Side-chain replacements in a minibinder against an Actinomycetota protein

The target is an unannotated protein from an Actinomycetota bacterium, or possibly one domain of it.

Target sequence: MTAIAIDYGAVRIGVAREIAGTGMVAPLATVPPAEFESKLNEWIAEYGITEVYVGLPKSLSGAAGKQATVVSVWASELAKKYSSLNWYWVDERLTSVIAGRELSGMGKSTKEQRKIVDAYAAMLILEQAILQRDNEGVASAEIIE

Starting binder sequence: MSEPQRRKRAALEAALKALDIDDIDVDDIDFSKFSDTQSRGMFELYLEFREEGKLEDFILTLRRFQKRRQ

The two are predicted to dock like this:
């Protein structure tokens, strides 16, 4: 069983993966949305991906927003096309805040920050999903239909 | 710890020390707490990231993993 997590963006999609059997979460890639399916096919073949966790960008002010609608349509279309995989939502509100605090505290250059930021949110999403899976014995995340 | 696990851990420690990344202190990483499966996975991941020129991503992975195990 190998999972990935996705931090969707209109310009770039950040991806992290689980290292099977270890509990480690590693950055995998940052790709434009147009390249995502090609890369997903490669990752399924290479890593044996079975589960996909997609961050749901919600505002704390309660606005479902244009961004959440775009991600929802995008993820639902892929979940139908790749129905052999299990697709789940992950609430990004806490992971986005944590990512911002941790990157700000590092004091890294703008160039280094770009490299790390691209997949860092996806890593936190996947860590949250794995923690929930391990604590509850079965993934209880909301299914993407 | 088994002899193969000890060898993989030692190889990982040596490889990390050879990386010479200014903002990474390998000596703060406690390699003795890794299981055989974790040590193998880490070494294989190290080789993968080294080939891709992404060793900073490997160090980030290791730091996040150690932090979560506290």
């Amino acid at each position: 069983m190998t999972a990935i997590a996705i931090d969707y963006g209109a310009v770039r999609i950040g991806v992290a993966r689980e290292i099977a059997g270890t509990g480690m979460v590693a950055p995998l890639a940052t790709v434009p949305p147009a390249e995502f399916e090609s890369k997903l096919n490669e990752w399924i073949a290479e890593y044996g991906i079975t589960e996909v966790y997609v961050g749901l960008p919600k505002s704390l002010s309660g606005a479902a927003g244009k961004q959440a609608t775009v991600v929802s349509v995008w993820a639902s279309e892929l979940a139908k096309k790749y129905s052999s995989l299990n697709w789940y939502w992950v609430d990004e509100r806490l992971t986005s805040v944590i990512a911002g605090r941790e990157l700000s505290g590092m004091g890294k250059s703008t160039k280094e920050q770009r490299k790390i930021v691209d997949a860092y949110a996806a890593m936190l999403i996947l860590e949250q999903a794995i923690l929930q899976r391990d604590n509850e014995g079965v993934a209880s995340a909301e299914i993407i239909e | 710890m088994s002899e193969p696990q000890r060898r993989k851990r030692a190889a990982l420690e040596a490889a990390l020390k050879a990386l010479d990344i200014d903002d990474i202190d390998v000596d703060d990483i406690d390699f003795s707490k890794f299981s055989d499966t974790q040590s193998r996975g880490m070494f294989e991941l190290y080789l993968e990231f080294r080939e891709e020129g992404k060793l900073e991503d490997f160090i980030l992975t290791l730091r996040r993993f150690q932090k979560r195990r506290q």

All structures and binding outcomes described here come from computation, not from measurement.

The first design makes the replacements E13A and E44N, in the binder's first and second helices. Neither glutamate has a lasting contact with the target. Predicted affinity increases, and this becomes the working design. The new residues also stay clear of the target, although binder Arg64 now rests against target Met123. Shedding negative charge may help against an acidic target, but the contacts do not explain the gain.

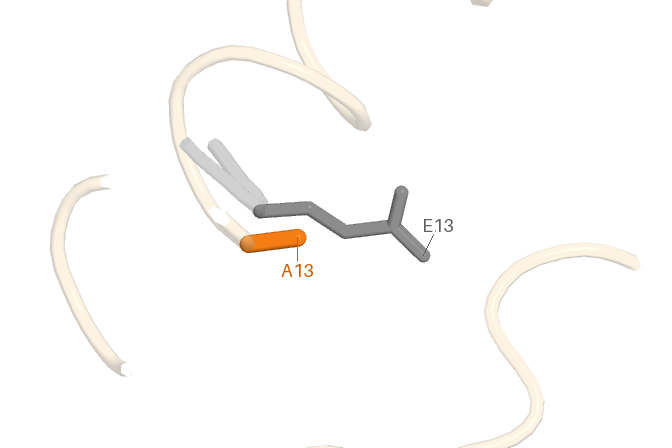
E13A, with no target residue near enough to draw; close-ups show the old side chain in gray, the new one in orange and target residues in blue. Each close-up shows one of several predicted models, with close polar atoms joined by dashes; the text follows the consensus of the predictions, so the two can differ.

The next design adds K8G, T37K and E51A. Of the old residues, only Thr37, in the second helix, touches the target, at loop residue Gly21. The combination scores above the working design and is carried forward. Lys37 keeps the Gly21 contact, Gly8 and Ala51 make none, and binder Glu56 comes to lie against target Lys115. The binder is again less negative, which may contribute, though no single replacement can be credited.

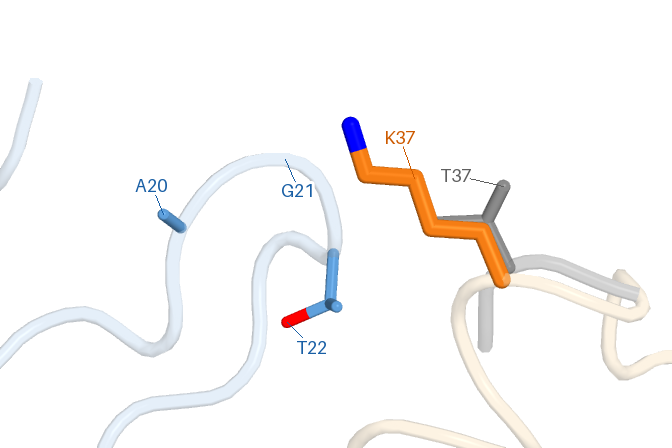
T37K beside target Ala20, Gly21 and Thr22.

D57N alters an aspartate in the third helix that lies against target Pro27. The replacement is predicted to stabilize the complex and joins the working design. Asn57 touches the same proline. A neutral amide probably pays less than a carboxylate for giving up water beside a nonpolar ring.

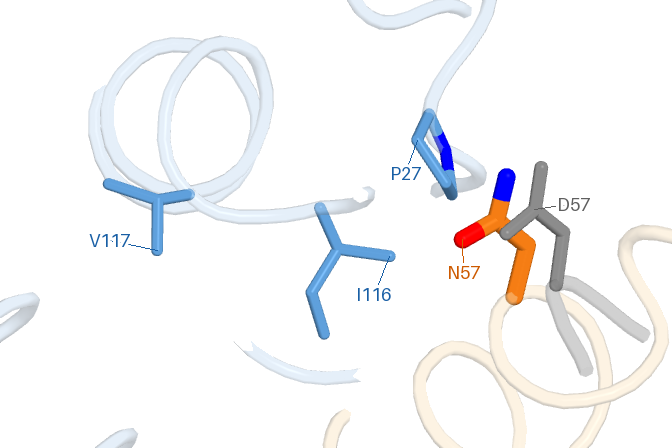
D57N with target Pro27, Ile116 and Val117.

L60V shortens a third-helix leucine that contacts target Ile116, Tyr120 and Met123. The design ranks about level with the working design, and leucine stays. Valine retains Tyr120 and Met123 but no longer reaches Ile116, which suggests that the Ile116 contact is dispensable.

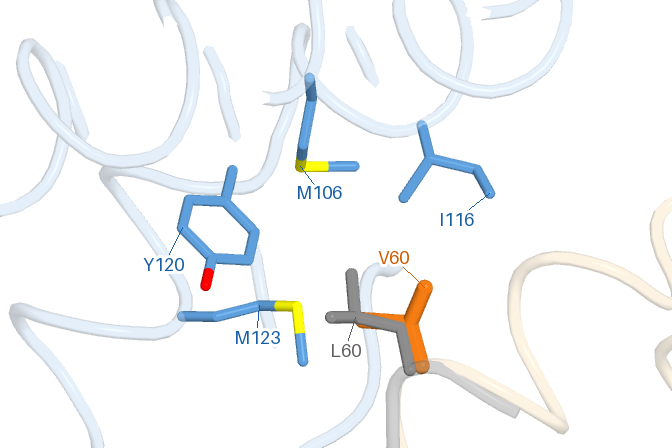
L60V among target Met106, Ile116, Tyr120 and Met123.

F65Y adds a hydroxyl to the third-helix ring that covers target Gly23 and Met24. The modelled interaction gets much weaker. Tyrosine touches the same residues, so the contacts alone do not account for the loss. Possibly the hydroxyl crowds the loop or is shielded from water without finding a partner.

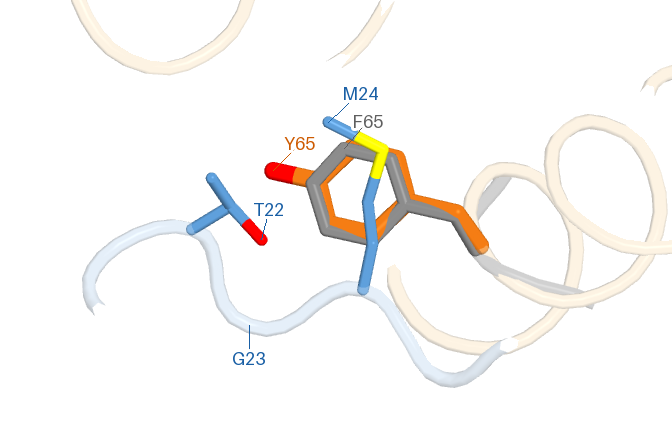
F65Y next to target Thr22, Gly23 and Met24.

G41A and N57D are made together. Gly41, in the second helix, only grazes target Met24, while Asn57 rests on Pro27. Predicted affinity is essentially unchanged, and neither is adopted. Ala41 brushes target Ile19, Thr22 and Met24, Asp57 keeps Pro27, and binder Leu45 loses target Ala26. Since asparagine was earlier preferred at 57, the alanine may be offsetting a cost, but it is not tested alone.

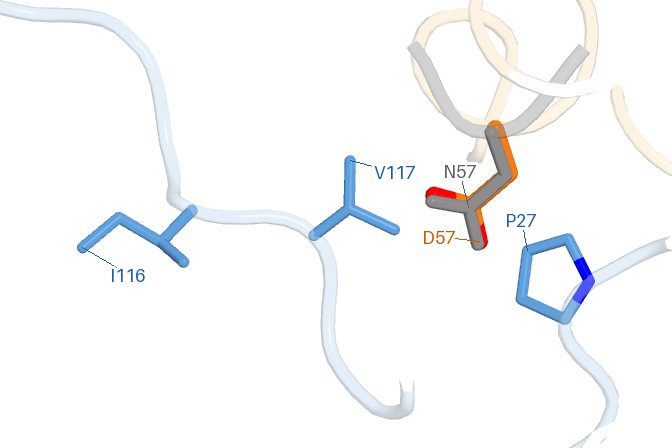
N57D with target Pro27, Ile116 and Val117.

I29V trims a binder loop residue that lies away from the target. The design scores about the same, so isoleucine remains. Valine makes no contact either, and the binder's fold apparently tolerates the missing carbon.

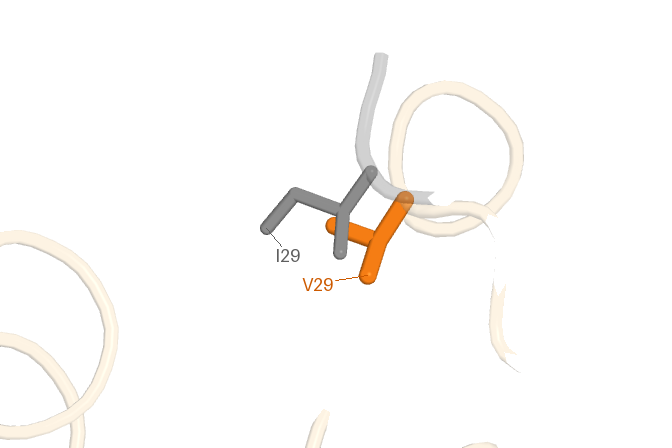
I29V, with no target residue close enough to appear.

Another design combines D20M, F65I and R68L. Binder Asp20 is a loop residue outside the interface, and Phe65 covers target Gly23 and Met24. Arg68, in the third helix, forms a salt bridge with target Glu127 and a hydrogen bond to the Gly23 backbone. This design ranks far lower. Met20 makes no contact, Ile65 reaches only Met24, and Leu68 meets Glu127 without either polar bond. Binder Gln38 gains Met24, but Phe49 loses target Ala26 and Arg64 loses its hydrogen bond to Tyr120. Poorer coverage of the target loop and the lost polar bonds are both plausible causes.

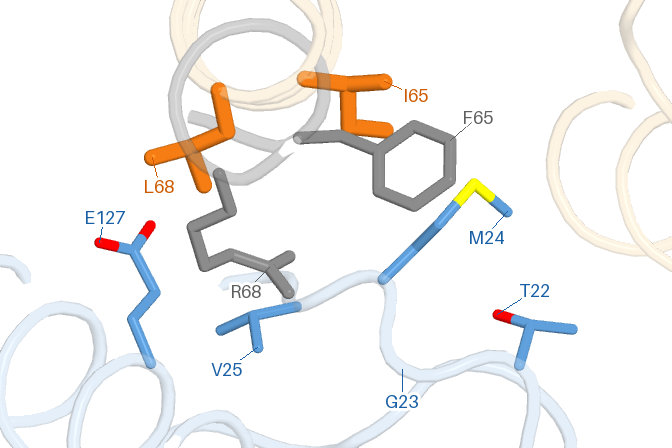
R68L and F65I with target Thr22, Gly23, Met24, Val25 and Glu127.

T61W substitutes tryptophan for a third-helix threonine that sits against Ala26, on a target strand. The result scores far below the working design. No reliable binding arrangement emerges, so new contacts cannot be assigned. The indole is probably too large for the space between helix and strand.

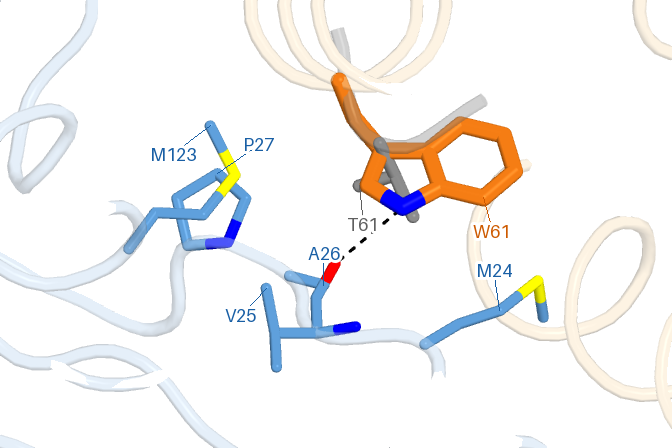
T61W near target Met24, Val25, Ala26, Pro27 and Met123.

Q38Y is paired with R63L. Gln38, in the second helix, lies against target Thr22 and hydrogen-bonds to its backbone, whereas Arg63, in the third, has no stable contact. Predicted affinity decreases sharply. Tyr38 touches Thr22 and Met24 but lacks the hydrogen bond, and Leu63 remains off the target. Extra packing seems a poor substitute for the backbone bond, although the loss of positive charge at 63 could also matter.

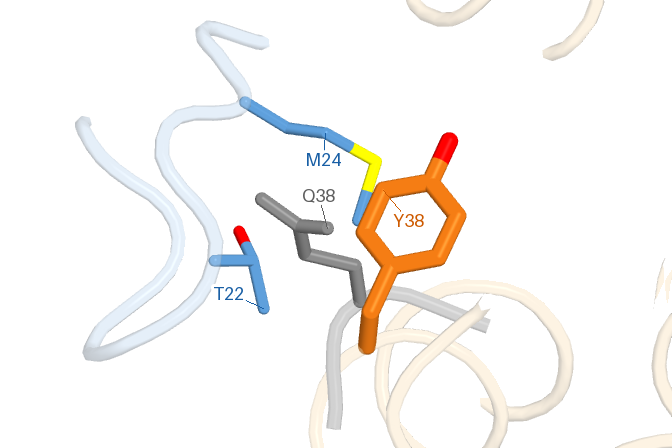
Q38Y beside target Thr22 and Met24.

L19R, R64F and R68Q follow as a set. Binder Leu19, in the first helix, is away from the target. Arg64 forms salt bridges with target Glu102 and Glu127 and a hydrogen bond with Tyr120, while Arg68 engages Glu127 and the Gly23 backbone. The set is predicted to destabilize the complex. Phe64 spreads over target Val25, Tyr120, Met123, Leu124 and Glu127, Gln68 hydrogen-bonds to Glu127, and Arg19 makes no contact. Binder Glu48 gains a hydrogen bond to target Tyr47 but approaches the like charge of Glu46. The broader nonpolar contact may not repay the salt bridges lost from both arginines.

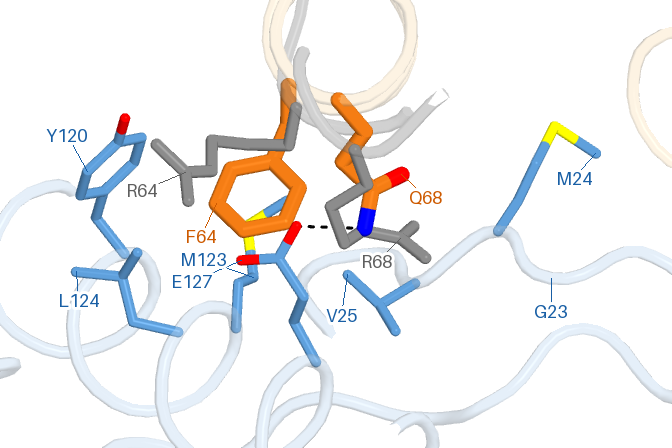
R64F and R68Q with target Gly23, Met24, Val25, Tyr120, Met123, Leu124 and Glu127.

L45F enlarges a second-helix leucine that contacts target Ala26. The design ranks much lower. Phe45 reaches both Ile19 and Ala26, but binder Thr61 shifts from Ala26 to Val25, hydrogen-bonding to its backbone, and Lys37 leaves target Gly21. The ring appears to gain its contact by disturbing the fit of both helices.

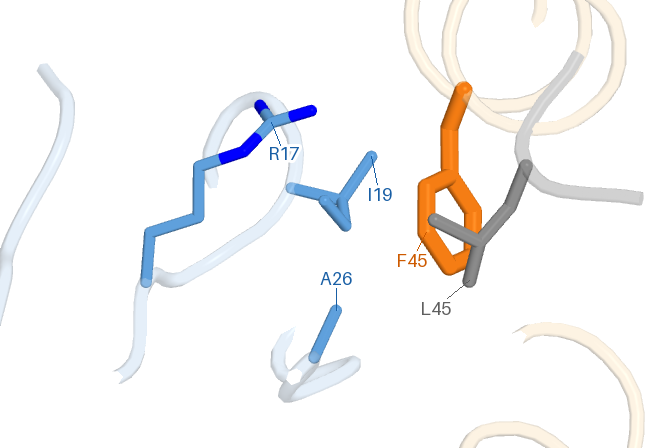
L45F with target Arg17, Ile19 and Ala26.

E48L replaces the second-helix glutamate that forms a salt bridge with target Arg17. The modelled interaction gets weaker. Leucine only skims Arg17 and Tyr47, so an ion pair is exchanged for very little packing, which likely explains the decline.

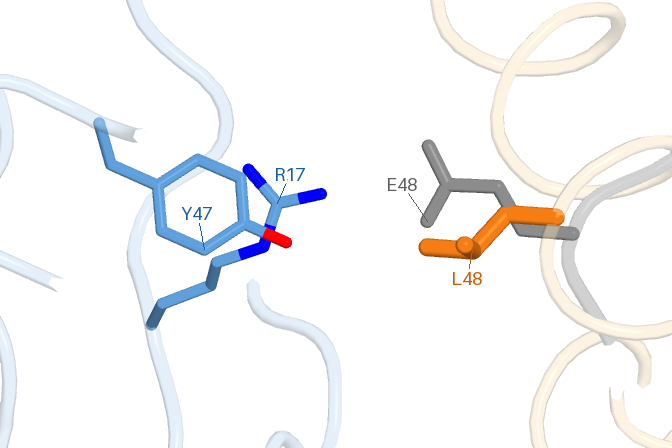
E48L near target Arg17 and Tyr47.

I21T and M42F change a binder loop residue with no target contact and a second-helix methionine that lies on target Met24. Together they score below the working design. Thr21 stays out of the interface and Phe42 still touches Met24, leaving no clear explanation in the contacts. A rigid ring may fit less well than flexible methionine, or threonine may unsettle the binder's own packing.

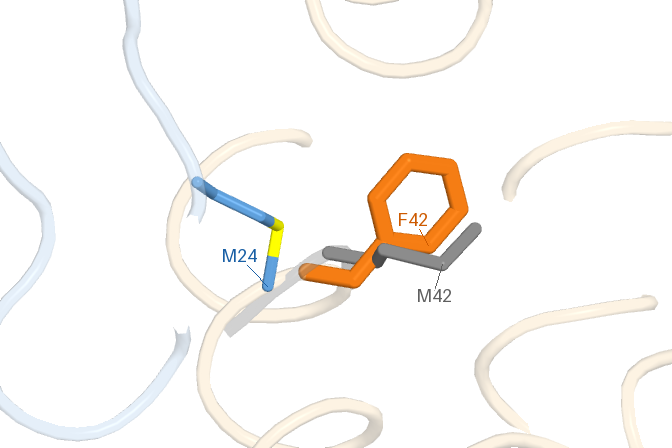
M42F against target Met24.

L19I, I21L and L60Y make up the next design. Binder Leu19 and Ile21 are outside the interface, while Leu60 contacts target Ile116, Tyr120 and Met123. A large drop in predicted affinity follows. Positions 19 and 21 still touch nothing on the target, and Tyr60 exchanges Ile116 for Val117. Binder Arg64 and Arg68 lose their hydrogen bonds to Tyr120 and Gly23, respectively. As the smaller valine was tolerated at 60, bulk that displaces the third helix is a reasonable suspect, though the other replacements may share the blame.

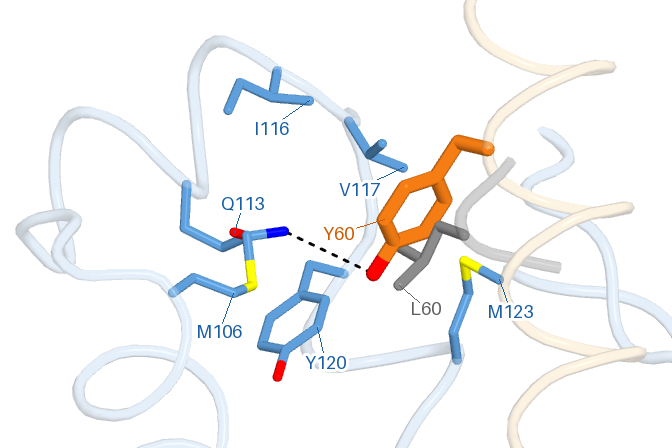
L60Y among target Met106, Gln113, Ile116, Val117, Tyr120 and Met123.

L45V returns to the binder leucine that rests on target Ala26. It is predicted to destabilize the complex substantially. Valine touches target Ile19 instead of Ala26, and binder Arg64 picks up Met123. Taken with the phenylalanine result, this suggests that the site selects closely for leucine's length and shape.

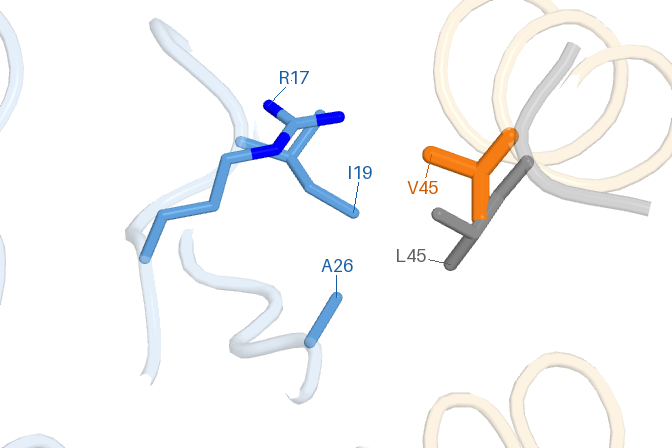
L45V with target Arg17, Ile19 and Ala26.

L19Y, G41W and R68S are introduced together. Binder Leu19 has no target contact, Gly41 lightly meets target Met24, and Arg68 bonds to Gly23 and Glu127. The design scores far below the working design. Its placement on the target is too uncertain for contacts to be described. Tryptophan may collide with the target loop where glycine or alanine fits, and serine is presumably too short to stand in for arginine, but the effects cannot be separated.

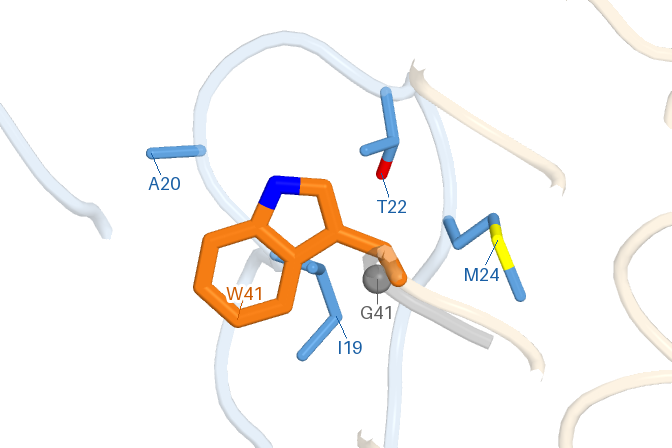
G41W near target Ile19, Ala20, Thr22 and Met24.

Another combination is L19G, N57P and R68K. Binder Leu19 is away from the target, Asn57 lies on Pro27, and Arg68 links Gly23 and Glu127. The modelled interaction weakens greatly. Gly19 makes no contact and Pro57 still meets target Pro27, but Lys68 only brushes arginine's former partners. Binder Phe49 loses Ala26 and Pro27, Lys37 loses Gly21, and Thr61 gains a hydrogen bond to the Val25 backbone. Glycine and proline may disrupt their helices, and lysine keeps the charge but lacks the guanidinium group that can bond in several directions.

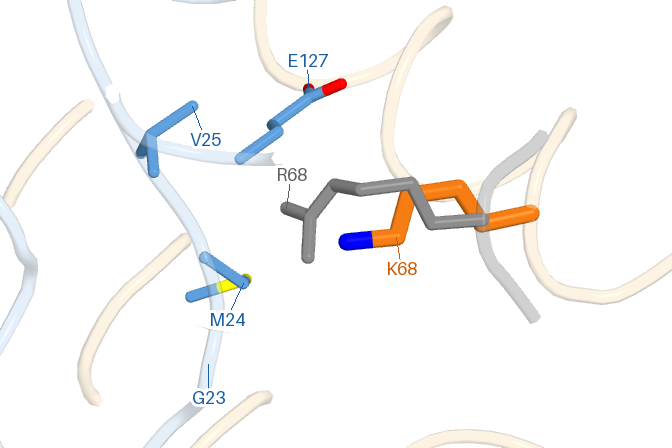
R68K with target Gly23, Met24, Val25 and Glu127.

N57Y puts an aromatic ring in place of the asparagine beside target Pro27. This design ranks lower. Tyr57 keeps Pro27 and adds Ile116, and binder Arg64 gains Met123. These added contacts do not explain the decline, though the larger side chain may be awkward to accommodate.

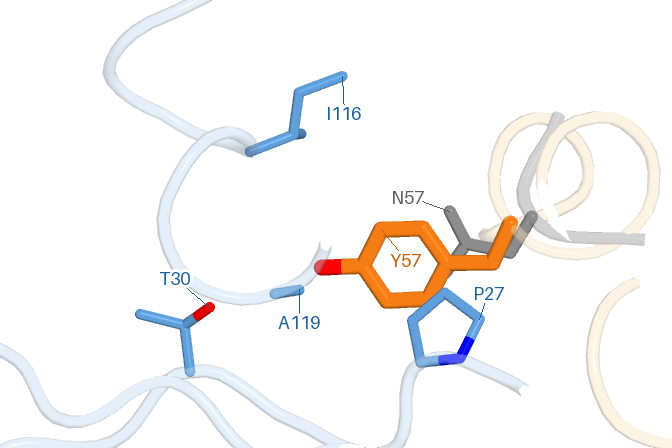
N57Y with target Pro27, Thr30, Ile116 and Ala119.

The best design overall is the one completed by D57N, which also carries K8G, E13A, T37K, E44N and E51A. It ranks far higher than the starting binder, and its interface is predicted with confidence.

Final binder sequence: MSEPQRRGRAALAAALKALDIDDIDVDDIDFSKFSDKQSRGMFNLYLEFRAEGKLENFILTLRRFQKRRQ

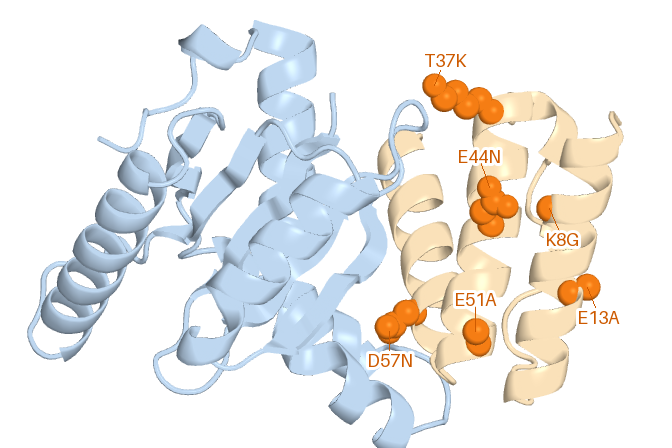
The final complex, with the target in pale blue, the binder in pale orange and the side chains that differ from the start as orange spheres.

Against this target, the predictions favor a close, modestly sized fit along the loop and strand from Gly21 to Pro27. Leucine at binder position 45 and threonine at 61 suit Ala26, Phe49 covers Ala26 and Pro27, and neutral asparagine suits position 57. Phe65 and Met42 lie over Met24, Gln38 bonds to the Thr22 backbone, and Lys37 rests on Gly21. Position 41 accepts glycine and apparently alanine, while position 60 takes leucine or valine against target Tyr120 and Met123.

Around this packing, the predictions favor complementary charges. Binder Glu48 pairs with target Arg17, and binder Arg64, Lys67 and Arg68 serve target Glu102 and Glu127, with the arginines also hydrogen-bonding to Tyr120 and the Gly23 backbone. Less negative charge elsewhere on the binder accompanies the gains.

The changes to avoid are larger rings at 45, 57 and 61, valine at 45, tyrosine at 65 and loss of the salt bridge at 48. Aromatic residues at 38, 41, 42 and 60 and substitutes for Arg64 or Arg68 also look unfavorable, though they are seen only in combinations. Touching more of the target does not by itself raise predicted affinity.